Scientist: The target is a YCII-related domain-containing protein from the Bacteroidota/Chlorobiota group.

Target sequence: MKKYVLVLLKTGSVTNLGKTATDSLFAGHMTNINRLAENGKLVVAGPFFKNDKYRGIFILNATTIEEGKQLVETDPAIKANLLEAEMLLWYGSAALSETLEIHKRIEKKSH

Starting antibody Fv, numbered sequentially along each chain: VH: QVQLVQSGAEVKKPGSSVKVSCKASGYTFSNSVIEWVRQAPGQGLEWMGLIIPLYDATDYNQRFKGRVTITADESTSTAYMELSSLRSEDTAVYYCARIPISDLTVLKLWGQGTLVTVSS VL: DIVMTQTPLSLSVTPGQPASISCRSSQSLLDDNGKNRLHWYLQKPGQSPQLLIYEASNRASGVPDRFSGSGSGTDFTLKISRVEAEDVGVYYCMQDSGDPPTFGQGTKLEIK

All structures and binding outcomes here are computed predictions, and none comes from an experiment.

What happens with heavy-chain I101Y and S102L, together in CDR-H3?

Colleague: The pair is predicted to destabilize the complex greatly, so the starting design remains our reference. There, heavy-chain I101 rests against target L17 and A80, while heavy-chain S102 only grazes target V14 and N16. The variant has no reliable modelled pose. The larger side chains may crowd a spot that suits isoleucine, but neither replacement can be blamed alone.

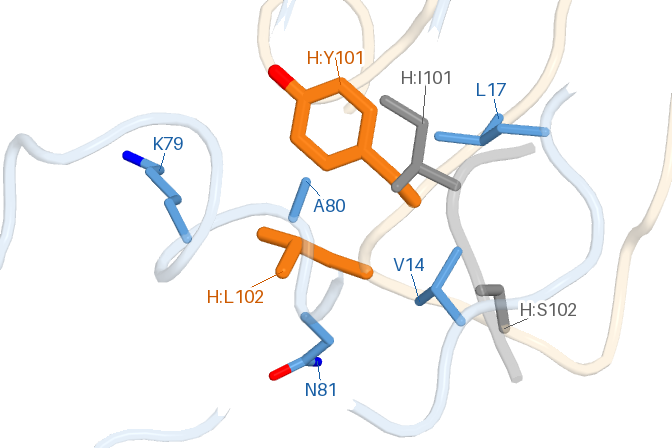
Heavy-chain I101Y and S102L near target V14, L17, K79, A80 and N81, with old side chains in gray, new ones in orange and target residues in blue. Here and below, any dashes link polar atoms that lie close in one sampled model; the text goes by what most predictions agree on, which may be fewer bonds.

Scientist: What about light-chain D96L, in CDR-L3?

Colleague: Strong destabilization is predicted. The aspartate lies against target G18, and its backbone hydrogen-bonds to the backbone of target K19. With leucine, no dependable binding arrangement emerges. A bulkier, nonpolar side chain may be poorly suited to such a close approach to the target's main chain.

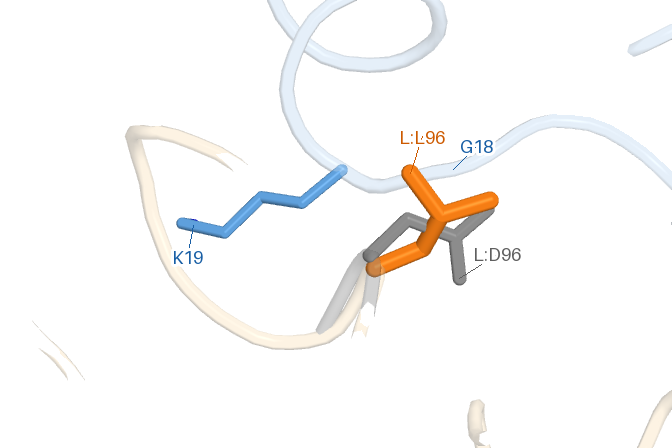
Light-chain D96L, overlaid on the reference pose, beside target G18 and K19.

Scientist: How does light-chain R37E, in CDR-L1, fare?

Colleague: It is predicted to destabilize the complex severely. The arginine hydrogen-bonds to the backbone of target T15, N16 and L17, all in a loop. Arginine can donate hydrogen bonds to backbone carbonyls, whereas glutamate is shorter, negatively charged and unable to do so. That probably matters, though the variant cannot be placed with enough certainty to describe its contacts.

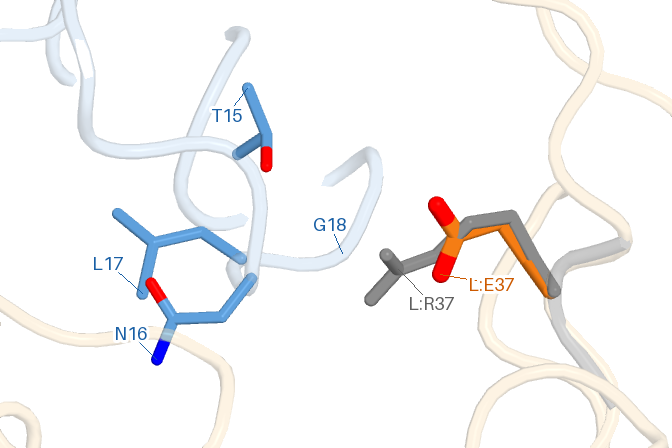
Light-chain R37E, overlaid on the reference pose, with target T15, N16, L17 and G18.

Scientist: And heavy-chain A57I in CDR-H2, combined with heavy-chain T105G in CDR-H3?

Colleague: This variant is predicted to stabilize the complex and becomes the reference. Where the alanine hardly reaches target S24, isoleucine packs against both S24 and L25 on a target helix. Heavy-chain position 105 brushes target N16 before and after. Elsewhere, heavy-chain Y55 gains contact with target K79, and heavy-chain D59 now meets target T20 and hydrogen-bonds to target S24, while heavy-chain V106 loses its packing against target N16. Fuller coverage of the helix is a plausible reason, but glycine may also let CDR-H3 settle differently, so the credit belongs to the pair.

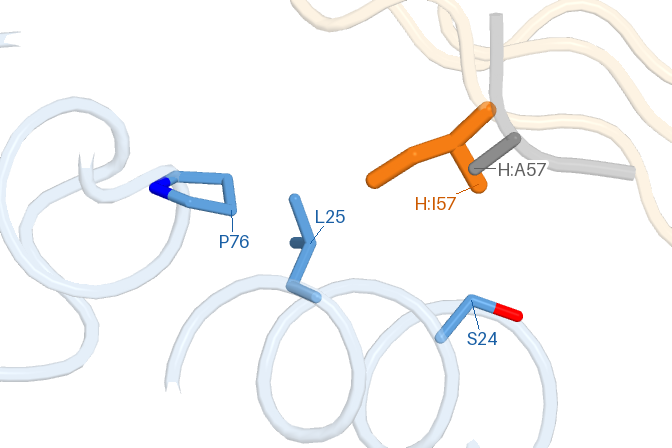
Heavy-chain A57I with target S24, L25 and P76.

Scientist: What does heavy-chain D59R do in CDR-H2?

Colleague: The prediction is that it stabilizes the complex, so it joins the reference. Like the aspartate, arginine contacts target T20 and hydrogen-bonds to target S24. Nearby, heavy-chain I52 gains packing against target A21. The longer reach or positive charge may suit this helix, although such similar contacts leave the cause open.

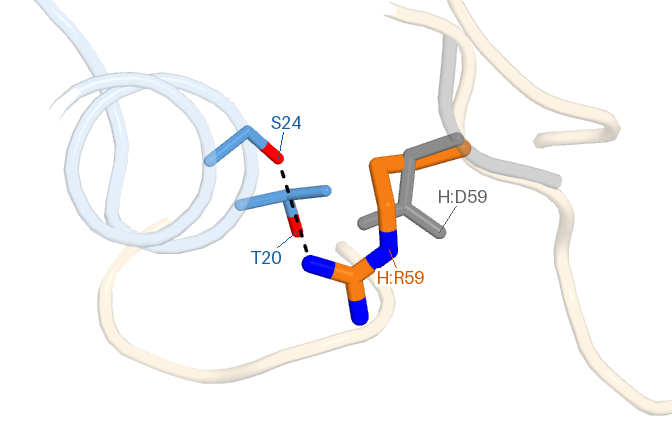
Heavy-chain D59R with target T20 and S24.

Scientist: In the same loop, what comes of heavy-chain I52F?

Colleague: It is predicted to destabilize the complex, and isoleucine stays. Either residue touches target A21 and L25. With phenylalanine, however, heavy-chain I57 shifts from target L25 to target P76, and heavy-chain D103 loses its packing against target S13. The ring may be large enough to displace its neighbours.

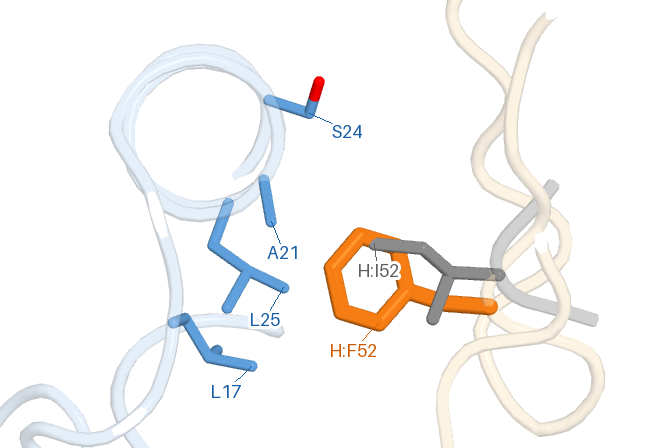
Heavy-chain I52F with target L17, A21, S24 and L25.

Scientist: How about light-chain D96S?

Colleague: Serine is predicted to destabilize the complex. It keeps the backbone hydrogen bond to target K19 but gives up the contact with target G18. Hydrogen bonds from light-chain K35 to target T15 and from light-chain R37 to the target N16 backbone disappear, as does packing between heavy-chain I52 and target A21. Light-chain D99 also comes near target D23, another negative charge. The aspartate at light-chain position 96 seems to help align the wider interface.

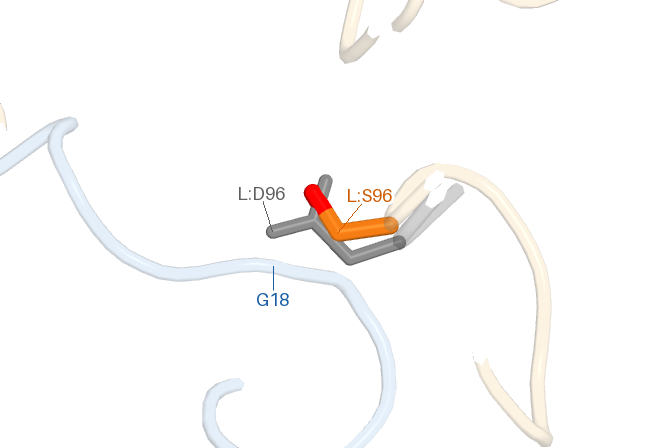
Light-chain D96S beside target G18.

Scientist: What if light-chain D96S comes with light-chain E55D, in CDR-L2?

Colleague: Relative to the reference, that combination is also predicted to destabilize the complex. Light-chain E55 skims target T15 and N16, while the shorter aspartate makes no consistent contact. The serine again holds the backbone bond to target K19 without packing against target G18, and light-chain R37 loses its bonds to the backbone of target N16 and L17. Since D96S is unfavorable alone, the share due to E55D is unclear.

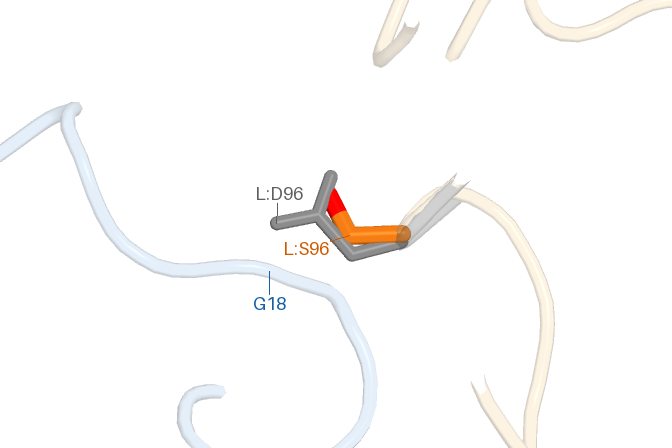
Light-chain D96S in the paired variant, beside target G18.

Scientist: And light-chain D96P?

Colleague: Proline is predicted to destabilize the complex by a wide margin. No trustworthy pose remains to compare with the aspartate's contacts at target G18 and K19. Proline restricts the main chain and lacks an amide hydrogen, either of which could upset the backbone pairing with target K19.

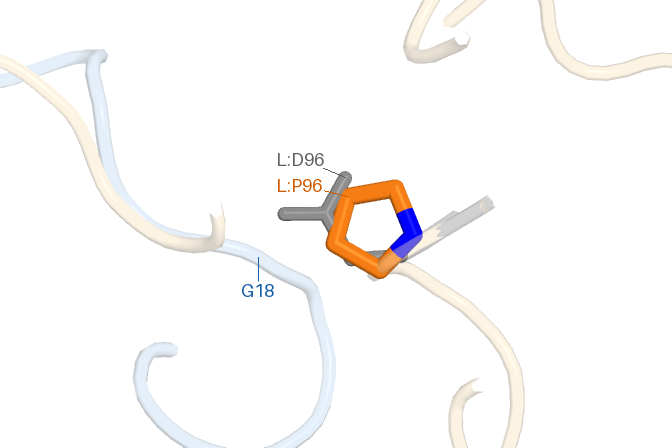
Light-chain D96P, overlaid on the reference pose, beside target G18.

Scientist: What is the outcome for heavy-chain D103E, in CDR-H3, with light-chain D96N?

Colleague: Together they are predicted to destabilize the complex. The contacts do not show why: glutamate still touches target S13, and asparagine preserves both the packing against target G18 and the backbone bond to target K19. The cost could come from the added length of one or the lost charge of the other.

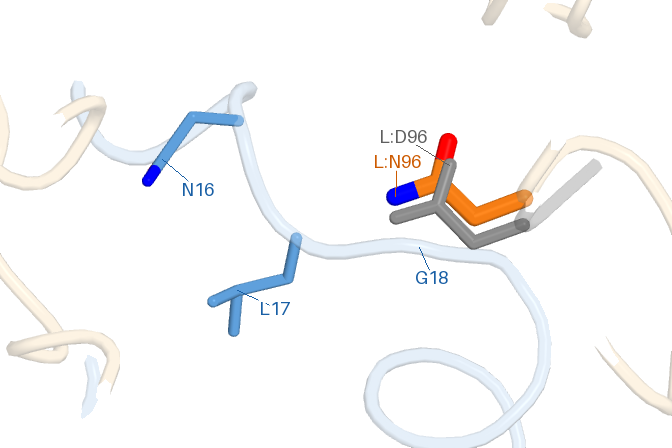
Light-chain D96N with target N16, L17 and G18.

Scientist: How do heavy-chain S102T and light-chain R37F do together?

Colleague: A destabilized complex is predicted. Threonine, like serine, only brushes target V14 and N16. Phenylalanine leans on target K19 but cannot make the arginine's hydrogen bonds to the target loop. Also lost are the bonds from light-chain K35 to target T15 and from light-chain D99 to target T20, along with the contact between light-chain D96 and target G18. Losing arginine looks the likelier cause, though this variant does not isolate it.

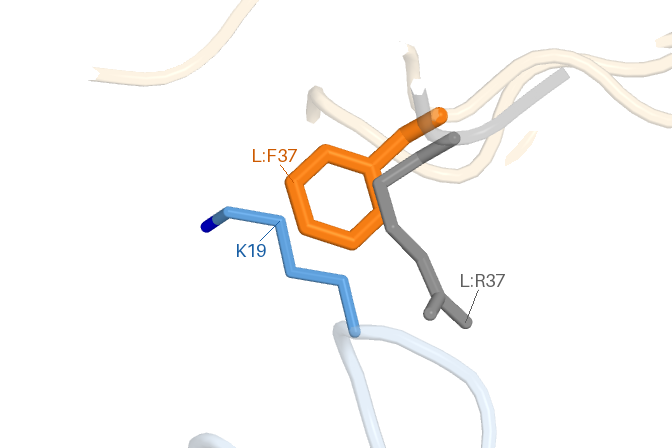
Light-chain R37F beside target K19, with the reference binder overlaid on the variant's pose.

Scientist: What about heavy-chain D103Y alone?

Colleague: That replacement is predicted to destabilize the complex. Tyrosine sits against target S13 just as aspartate does, so the contacts offer no explanation. A preference for a short side chain would fit both this result and the variant containing glutamate, but that is tentative.

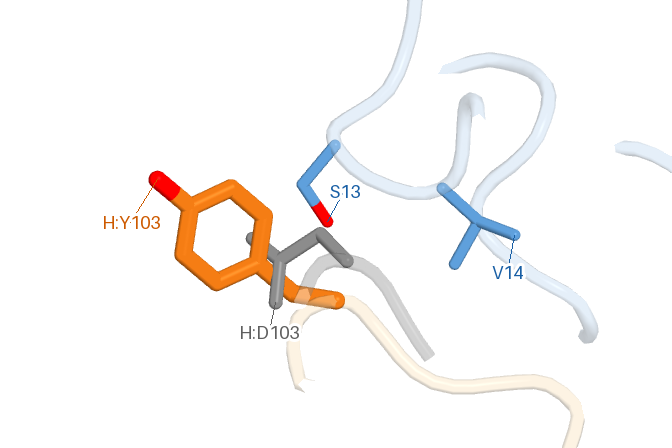
Heavy-chain D103Y with target S13 and V14.

Scientist: What follows from light-chain G98R, in CDR-L3?

Colleague: Arginine here is predicted to destabilize the complex. Glycine lightly touches target K19 and T20, whereas arginine only grazes K19. Placing a positive charge near that lysine, or losing glycine's backbone freedom, might be responsible, but these faint contacts cannot settle it.

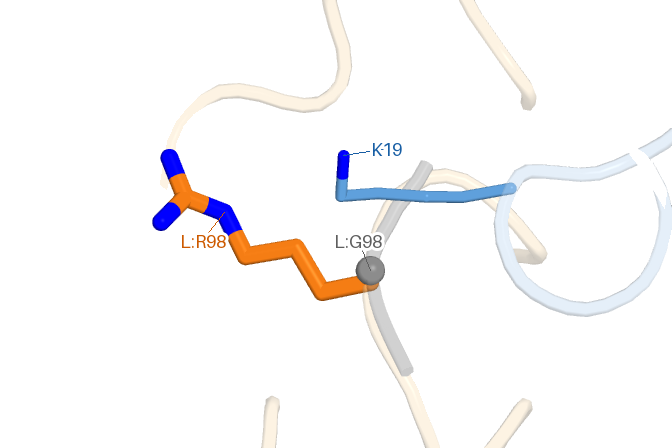
Light-chain G98R beside target K19.

Scientist: And heavy-chain L54S in CDR-H2, with light-chain N33Y in CDR-L1?

Colleague: The two are predicted to stabilize the complex, and both are carried forward. Heavy-chain position 54 stays in marginal contact with target K79. The tyrosine keeps the asparagine's contact with target T15 and extends to target T11 on a strand, while light-chain K35 gains a hydrogen bond to the target T15 backbone. The ring may help by covering more surface, and serine may suit a peripheral site better than leucine, but their effects cannot be separated.

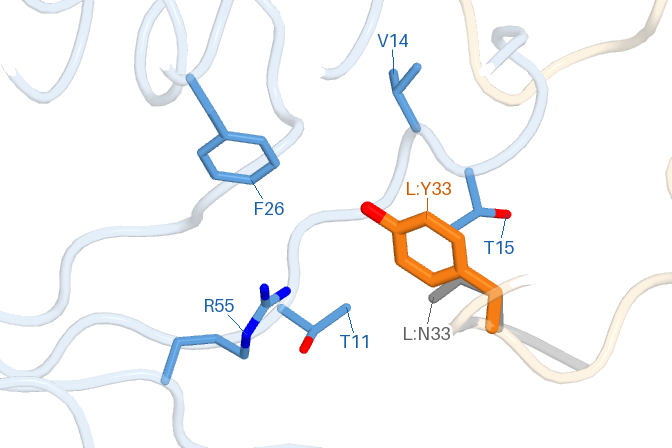
Light-chain N33Y with target T11, V14, T15, F26 and R55.

Scientist: Which design ranks best overall?

Colleague: That variant does, carrying heavy-chain L54S, A57I, D59R and T105G with light-chain N33Y. Together they are predicted to stabilize the complex greatly relative to the start, with moderate confidence in the modelled interface.

Final sequence: VH: QVQLVQSGAEVKKPGSSVKVSCKASGYTFSNSVIEWVRQAPGQGLEWMGLIIPSYDITRYNQRFKGRVTITADESTSTAYMELSSLRSEDTAVYYCARIPISDLGVLKLWGQGTLVTVSS VL: DIVMTQTPLSLSVTPGQPASISCRSSQSLLDDYGKNRLHWYLQKPGQSPQLLIYEASNRASGVPDRFSGSGSGTDFTLKISRVEAEDVGVYYCMQDSGDPPTFGQGTKLEIK

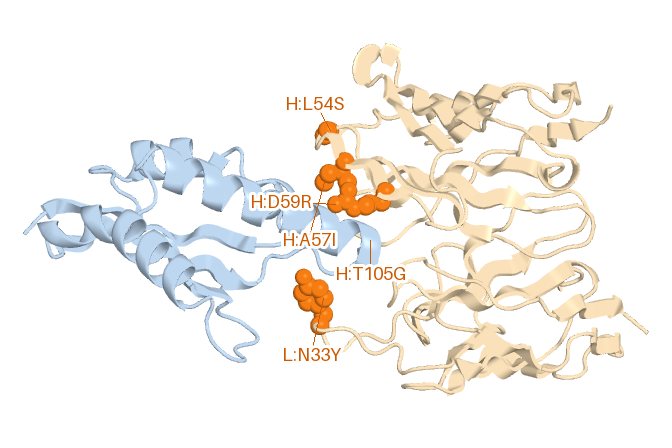
The whole final complex, with the target in pale blue, the binder in pale orange and side chains that differ from the start as orange spheres.

Scientist: So what does this target want from a binder?

Colleague: Along the target loop from S13 to G18, the predictions favor mostly polar partners: light-chain R37 and K35 as hydrogen-bond donors, and short aspartates at light-chain position 96 and heavy-chain position 103. Light-chain D96 also pairs its backbone with target K19, and light-chain Y33, favored alongside heavy-chain S54, extends the contact to target T11.

Against the target helices, they favor hydrophobic packing from heavy-chain L50, I52, Y55, I57 and I101, with heavy-chain R59 bonding to target S24. Heavy-chain W47 and light-chain D99 help surround target T20. Of these, W47, L50, Y55 and D99 are supported only by modelled contacts, and I57 is favored together with heavy-chain G105.

The largest predicted penalties come from glutamate at light-chain position 37, leucine or proline at light-chain position 96, and the bulky tyrosine and leucine pair at heavy-chain positions 101 and 102. The predictions also argue against the aromatic replacements at heavy-chain positions 52 and 103, serine at light-chain position 96 and arginine at light-chain position 98. Added bulk appears most useful where it reaches more target surface while leaving the hydrogen bonding to the loop in place.